Reading a nanobody interface on a ferritin-like protein

The binder in this tutorial covers one face of a helix and the nearby end of the target chain, a surface that offers small side chains, exposed backbone and some acidic groups. The target is a ferritin-like domain-containing protein from Nocardioidaceae, and the binder is a nanobody of 114 residues. However plausible they seem, all structures and binding effects here are computed, not measured.

Target sequence: MTPLQALQRTLAGEHAAVYVYGVLGGRVSLSREPELAGLLSTAYVVHRGRRDQLTAMVRAKGGDPVAAEVSYELPNAATTQAQLRSAALVTERRCSATYADMAGSTSRADRRWAVDALTDTAVRELGFGGRPDAYPGVAEL

Starting nanobody: QVQLVESGGGLVQAEGSLRLSCLVSGDISNVLWMGWYRQAPGKQREFVARIYALGILIYADSVRGRFTISKDNSKKTLYLQMGSLQPEDTAVYYCRLRRNLGYWGQGTQVTVSS

Here is the predicted structure of the unmutated complex.
């Protein structure tokens, strides 16, 4: 897989993540799940930022950034607060796999970007997985 | 780079009020959240309040109902309105901003006398 192909695949993954987090953020109960709402807020902003960065990186390599689809299938029905948390966790796990593949297919600044994203996503998985004490950085999500 | 400068601390009597400000400068793109922490003499720094980019507010149990976090985007300023102050609220209060990195201010002293 070429570096440009890896960037485009990762960008496509961010489009899906932005869509999913937009839906989850609209469904979370602020009164019952304020902690989850904070995690979803942060995740949405992070993935929008990654989408924008990857768009610029694709253009810097002379590529035409892949467009988002109109909609994406959610990881589950996303009707209960537990399902919202589970859907976020699945989304982060899918992103983690994508960042790992990108790190293996790129070098220098692009690889550093992928490794940083992979590290951040691993911490976020602990947050959504209900393991906030497993790593000191989870409290700072 | 981001810089945070707190102000508004001082000496106040119990049951009094103070408003802390934190002026933010530098690159604030993709801010995830901003918040307030405090450190009393001989104690660990503790969380007080946080406002997320999408507007969710979170408070420590010890201050819920007495303190209000807010921000003014046009002034690039974070606020902490502190009411019903008690001697145990005496601490250095720090502003924190989280984006790709986390940033701290220098702190402002709040002293509550009985």
């Amino acid at each position: 897989m070429t570096p440009l192909q890896a960037l485009q695949r990762t960008l496509a993954g961010e489009h899906a993540a932005v869509y999913v987090y937009g839906v989850l953020g609209g469904r979370v109960s602020l009164s019952r799940e304020p902690e989850l709402a904070g995690l979803l807020s942060t995740a949405y902003v992070v993935h929008r930022g990654r989408r924008d960065q990857l768009t610029a990186m694709v253009r810097a390599k002379g590529g035409d950034p892949v467009a988002a689809e109109v909609s994406y299938e959610l990881p589950n029905a996303a009707t209960t607060q537990a399902q919202l948390r589970s859907a976020a966790l699945v989304t982060e796990r899918r992103c983690s796999a994508t960042y790992a593949d990108m790190a293996g297919s790129t070098s220098r600044a692009d690889r550093r970007w992928a490794v940083d994203a992979l590290t951040d996503t691993a911490v976020r998985e602990l947050g959504f997985g209900g393991r906030p004490d497993a790593y000191p950085g989870v409290a700072e999500l | 780079q981001v810089q945070l400068v707190e102000s508004g601390g001082g000496l106040v009597q119990a049951e009094g009020s103070l408003r802390l400000s934190c002026l933010v400068s530098g690159d604030i793109s993709n801010v995830l959240w901003m918040g307030w922490y405090r450190q009393a003499p001989g104690k660990q720094r503790e969380f007080v309040a946080r406002i997320y980019a999408l507007g969710i507010l979170i408070y420590a149990d010890s201050v819920r109902g007495r303190f209000t976090i807010s921000k003014d985007n046009s002034k690039k300023t974070l606020y902490l309105q502190m009411g019903s102050l008690q001697p145990e609220d005496t601490a250095v209060y720090y502003c924190r901003l989280r984006r790709n990195l986390g940033y701290w201010g220098q702190g402002t002293q709040v002293t509550v006398s009985s």

Residues are numbered sequentially along each chain, not by an antibody scheme. Of the nanobody's binding loops, CDR1 and CDR2 lie along the target helix from Pro34 to Val46, and both join CDR3 at the target's tail, Ala139 to Leu141. Each variant is compared with the parent sequence, the best design so far.

Does Leu32Gln make the nanobody bind better? No, predicted binding is far worse. This CDR1 leucine rests against the target's Thr42, Val45 and Val46, and with glutamine no reliable complex emerges. A polar amide probably gains too little on this largely nonpolar patch to repay the cost of shedding water.

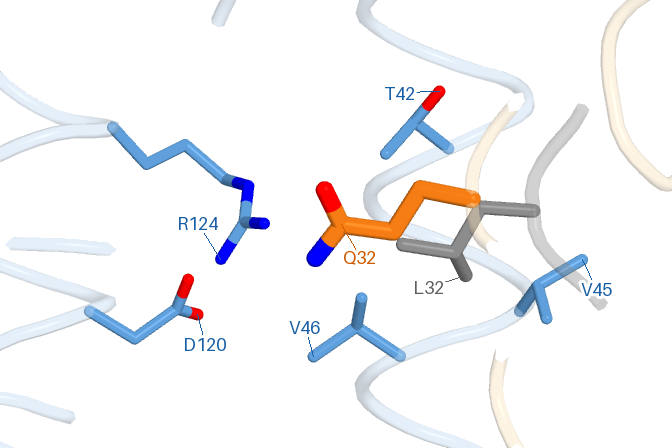
Leu32Gln, with the old side chain in gray, the new one in orange, and target residues including Thr42, Val45 and Val46 in blue. The close-ups each come from a single predicted structure, whose polar contacts are dashed; the text counts only contacts that most of the models share.

Does Tyr52Arg hurt or help? It hurts predicted binding badly. The CDR2 tyrosine lies over the target's Gly38 and Ser41, whereas arginine leaves the nanobody's placement uncertain. Glycine exposes a flat stretch of helix, which likely suits a ring better than a flexible, charged chain.

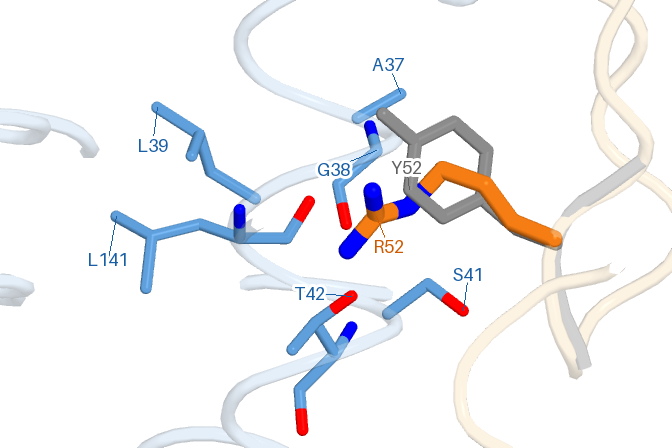
Tyr52Arg beside the target's Gly38, Ser41 and Leu141.

Would dropping Arg98Glu from the panel mean missing a better binder? No, computed binding declines steeply. Arg98, in CDR3, hydrogen-bonds to the backbone of the target's Glu140, and the variant has no dependable docking. Glutamate cannot donate such a bond, and its negative charge may also repel the acidic tail.

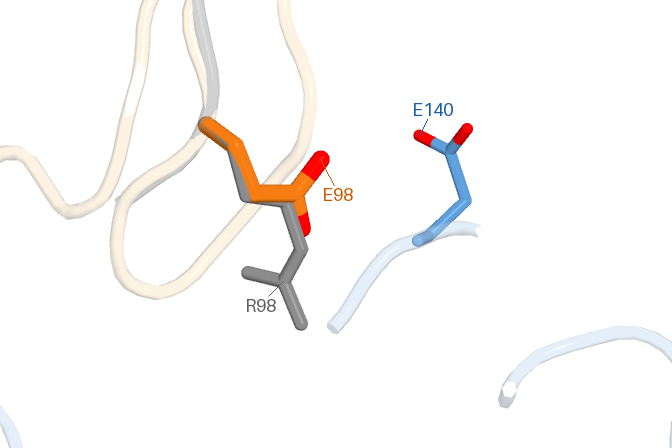
Arg98Glu beside the target's Glu140.

Does Leu54Asp improve binding? No, the variant is expected to bind much worse. This CDR2 leucine nestles against the target's Ser41 and Tyr44 while its backbone hydrogen-bonds to Ser41. Aspartate has the same backbone yet yields no convincing complex, suggesting that the nonpolar side chain matters.

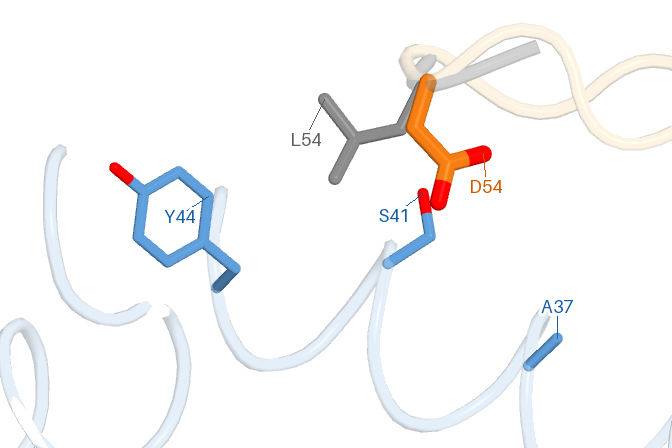
Leu54Asp near the target's Ala37, Ser41 and Tyr44.

Is Ile56Ser a help or a hindrance? It helps predicted binding greatly, and this variant becomes the parent sequence. Isoleucine at this CDR2 position leans on the target's Ala37. Serine keeps that contact and adds a hydrogen bond to the backbone of the target's Pro34, so a small polar group seems to fit this end of the helix better.

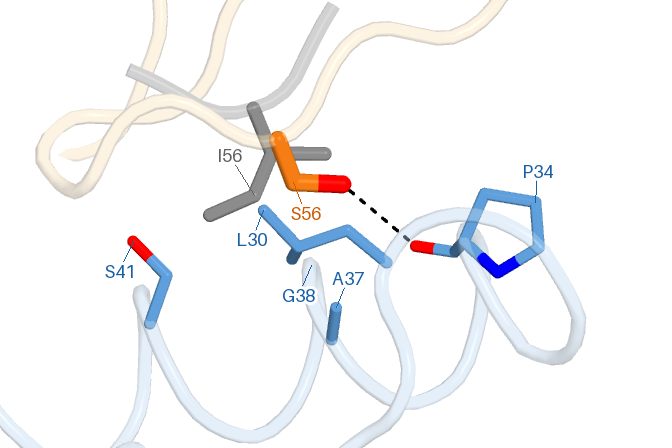
Ile56Ser near the target's Pro34 and Ala37.

Would passing over Asn30Tyr cost us a better binder? No, modelled binding stays about the same, and the parent sequence stands. Asparagine in CDR1 only grazes the target's Val45 and Gly49, while tyrosine settles against them and hydrogen-bonds to the target's Asp52. The contacts do not explain why this brings no gain.

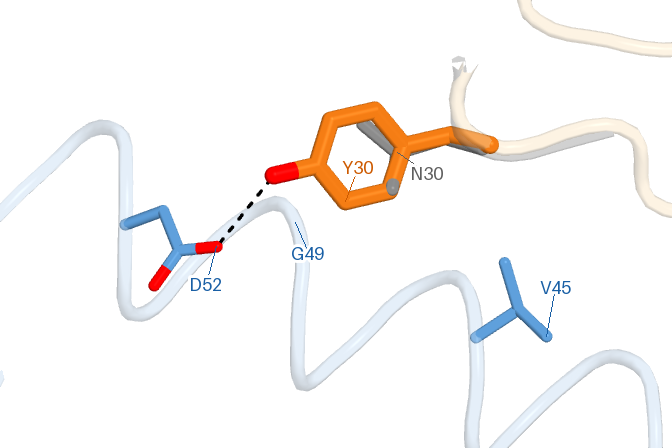
Asn30Tyr with the target's Val45, Gly49 and Asp52.

Does Arg50Trp + Arg98Asn strengthen binding? No, predicted binding falls sharply, with no trustworthy arrangement of the partners. In the parent sequence, Arg50 of CDR2 and Arg98 of CDR3 hydrogen-bond to the target backbone at Ala139 and Glu140, respectively. Losing long, positive donors beside an acidic tail is a plausible cause, though either substitution could be responsible.

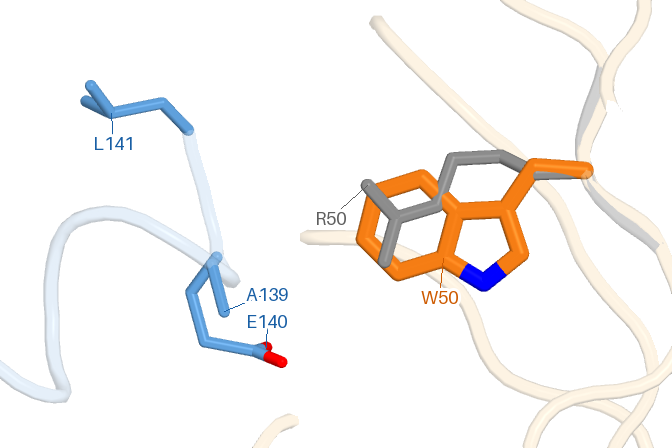
Arg50Trp beside the target's Ala139, Glu140 and Leu141.

Does Leu32Met + Ser56Glu help or hurt? It hurts computed binding severely, and the docking becomes unclear. Methionine brings a more flexible chain to the target's Thr42, Val45 and Val46, while the glutamate side chain cannot donate a hydrogen bond to the target's Pro34 backbone as serine can. Their effects cannot be separated here.

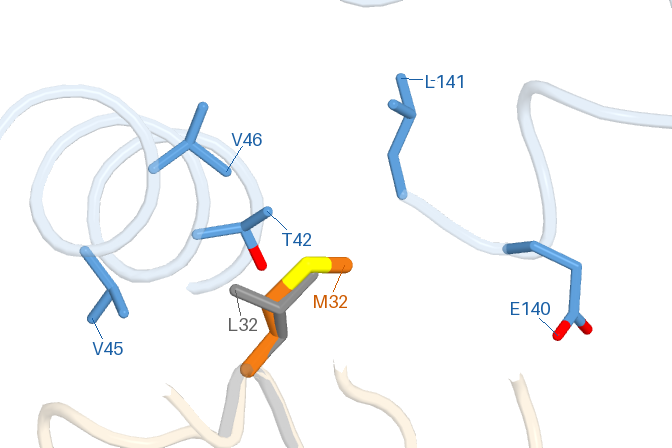
Leu32Met near the target's Thr42, Val45 and Val46.

If we set Tyr52Trp aside, do we miss a better binder? No, it is predicted to bind far worse. Tyr52 covers the target's Gly38 in the parent sequence, and tryptophan gives no well-defined complex. Being aromatic is apparently not enough: the larger ring system may not fit, or the hydroxyl may be missed.

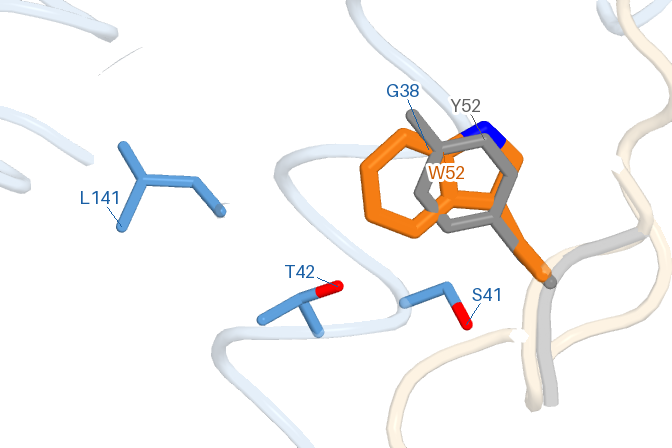
Tyr52Trp with the target's Gly38, Ser41, Thr42 and Leu141.

Does Arg50Met + Leu54Met make a better binder? No, expected binding is much weaker, and the nanobody cannot be placed reliably. Methionine cannot reproduce arginine's hydrogen bond to the target's Ala139, and it may fit the target's Ser41 and Tyr44 less snugly than branched leucine. Either change, or both, could account for the drop.

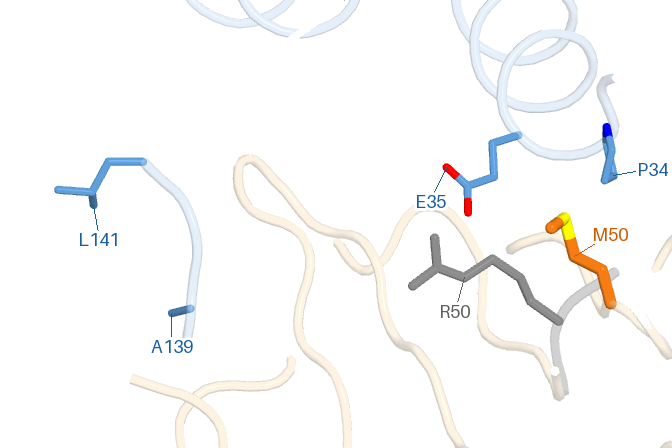
Arg50Met near the target's Pro34, Glu35, Ala139 and Leu141.

Does Asn30Tyr + Leu32Trp hurt or help? It helps predicted binding, and both substitutions join Ser56 in the parent sequence. Tyr30 meets the target's Gly49 and hydrogen-bonds to Asp52. Trp32 keeps leucine's contacts with the target's Thr42 and Val46 but trades Val45 for Leu141, bridging helix and tail.

Elsewhere, the nanobody's framework residue Tyr37 gains a hydrogen bond to the target's Glu140, Arg96 presses against that same glutamate, and Tyr52 regains contact with the target's Ser41. Since Asn30Tyr alone changes little, the tryptophan probably drives the gain, perhaps with help from the tyrosine.

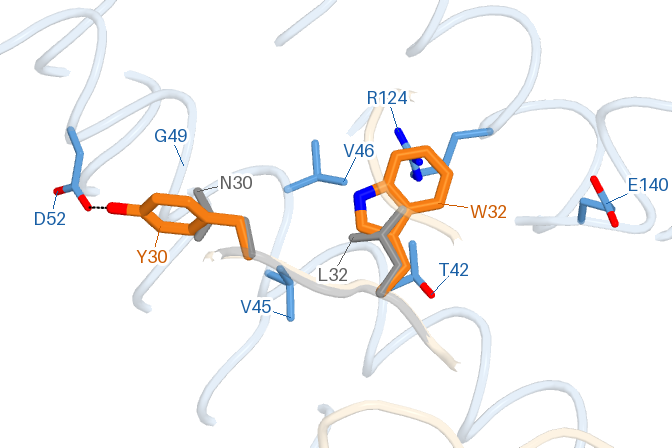
Asn30Tyr + Leu32Trp with the target's Thr42, Val46, Gly49 and Asp52.

Would leaving out Trp32Tyr + Tyr52Thr mean losing a better binder? No, modelled binding drops a long way, and no clear binding mode remains. Both side chains shrink, so Tyr32 may fail to span the target's helix and tail, while Thr52 may fall short of the target's Leu141 backbone, to which Tyr52 now hydrogen-bonds. Neither can be singled out.

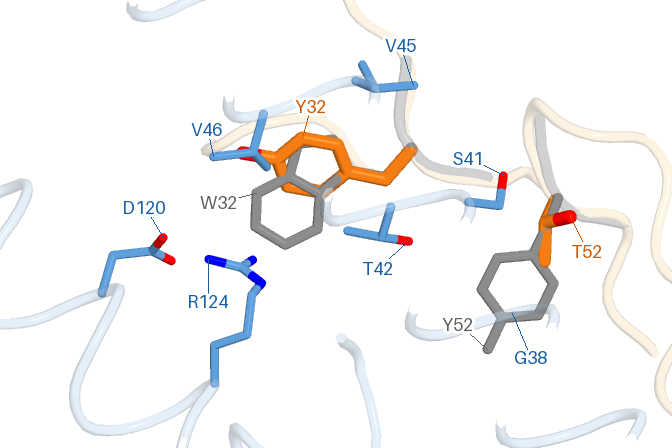
Trp32Tyr + Tyr52Thr near the target's Gly38, Ser41, Thr42 and Val46.

Does Ile58Val tighten binding? No, it is predicted to bind worse. This CDR2 isoleucine sits against the target's Pro34 and Glu35, whereas valine, one carbon smaller, only brushes Pro34. The nanobody's Ala53 gains a backbone hydrogen bond to the target's Ser41, but Tyr52 loses its contact there. The lost packing seems to outweigh the new bond.

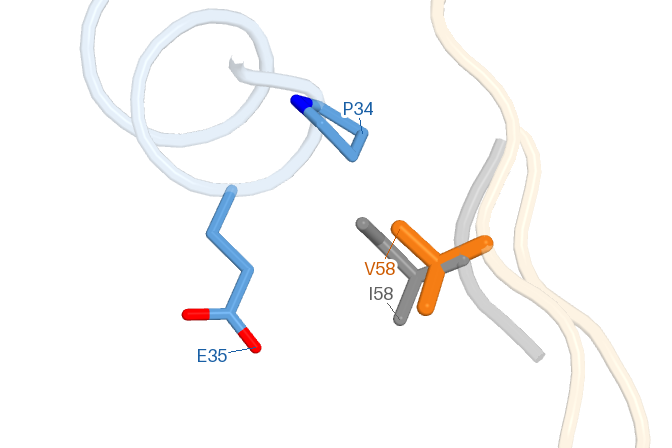
Ile58Val beside the target's Pro34 and Glu35.

Is Val31Pro + Trp32Phe helpful or harmful? It does great harm to computed binding, leaving the complex poorly defined. Val31 in CDR1 hardly reaches the target's Val45, but proline could reshape the loop. Phenylalanine may also cover the target's Thr42, Val46 and Leu141 less fully than tryptophan, so the cause remains open.

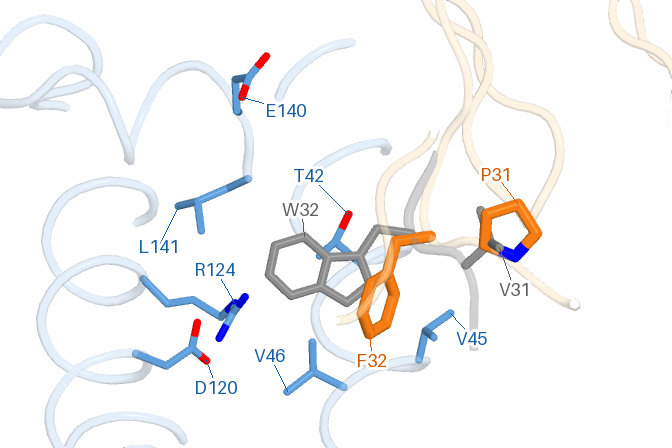
Val31Pro + Trp32Phe with the target's Thr42, Val45, Val46 and Leu141.

Would discarding Trp32Asn sacrifice a better binder? No, predicted binding is far weaker, with no credible docking. A short polar amide replaces the broad ring that touches the target's Thr42, Val46 and Leu141. Together with the glutamine result, this suggests that the position needs substantial nonpolar surface.

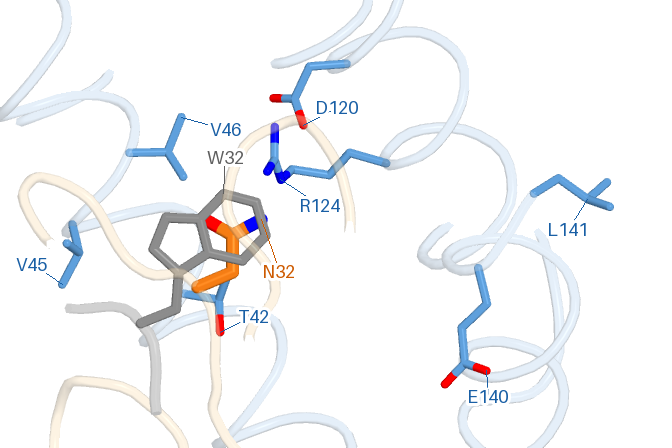
Trp32Asn near the target's Thr42, Val46 and Leu141.

Does Ile58Asn give better binding? No, modelled binding is far worse. The nanobody adopts a different pose, in which asparagine hydrogen-bonds to the backbone of the target's Gly104 instead of lying against Pro34 and Glu35. As with valine, the inference is that isoleucine's nonpolar bulk helps seat CDR2.

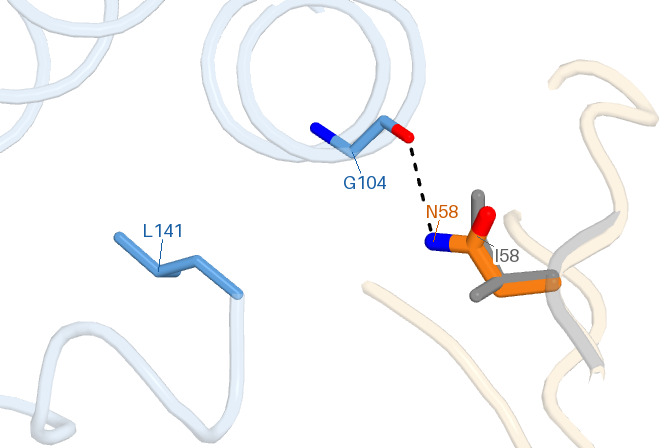
Ile58Asn with the target's Gly104 and Leu141.

Does Trp33Lys help or hurt? It hurts predicted binding greatly, and the nanobody's position becomes doubtful. This CDR1 tryptophan lies against the target's Glu140 and hydrogen-bonds to the backbone of Glu140 and Leu141. Lysine's charge complements the acidic tail, but it probably cannot replace a rigid ring that supplies both packing and a well-aimed donor.

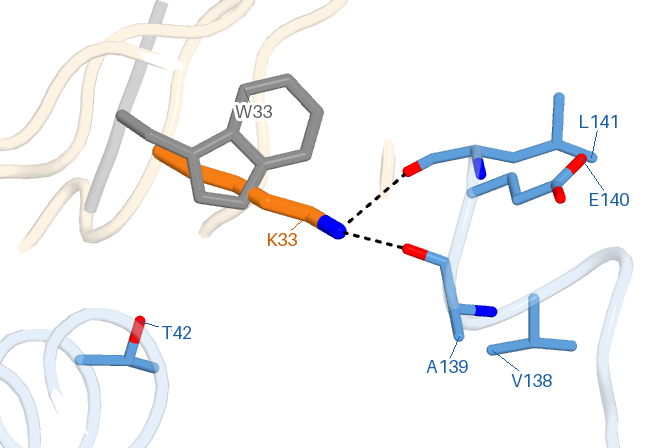
Trp33Lys beside the target's Ala139, Glu140 and Leu141.

The best design overall carries Asn30Tyr + Leu32Trp + Ile56Ser. It is predicted to bind far better than the starting nanobody, and its interface is modelled with confidence.

Final nanobody: QVQLVESGGGLVQAEGSLRLSCLVSGDISYVWWMGWYRQAPGKQREFVARIYALGSLIYADSVRGRFTISKDNSKKTLYLQMGSLQPEDTAVYYCRLRRNLGYWGQGTQVTVSS

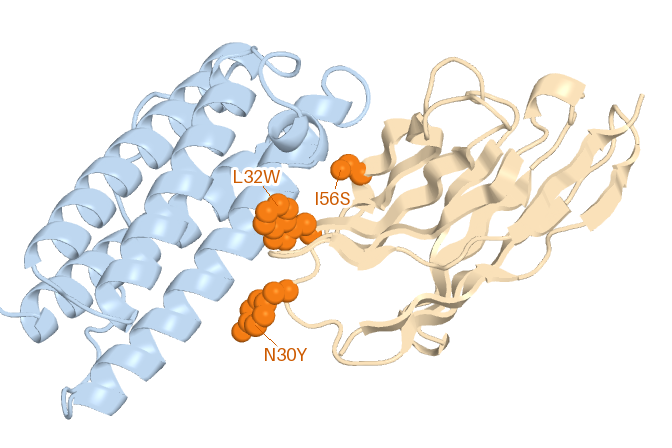
The whole final complex, with the target in pale blue, the nanobody in pale orange and the side chains that differ from the start as orange spheres.

Along the target's helix, the predictions favor closely fitted nonpolar and aromatic side chains on the binder: tryptophan at 32 reaching across to the tail, tyrosine at 52 over the target's Gly38, leucine at 54 and isoleucine at 58. They also favor a small serine at 56, although it is not among the final design's main contacts, so its benefit may lie partly in removing bulk. Tyrosine at 30 is accommodated but shows no predicted benefit alone.

At the target's tail, the predictions favor hydrogen-bond donors and positive charge. The binder's Trp33 and Arg50 engage the backbone, while its Tyr37 hydrogen-bonds to the target's Glu140 and its Arg96 forms a salt bridge there, though neither of these last two is tested by substitution. The changes to avoid, on these predictions, are polar amides at binder positions 32 and 58, acids at 54 and 98, a shorter chain at 58, and the replacement of Trp33 or Tyr52.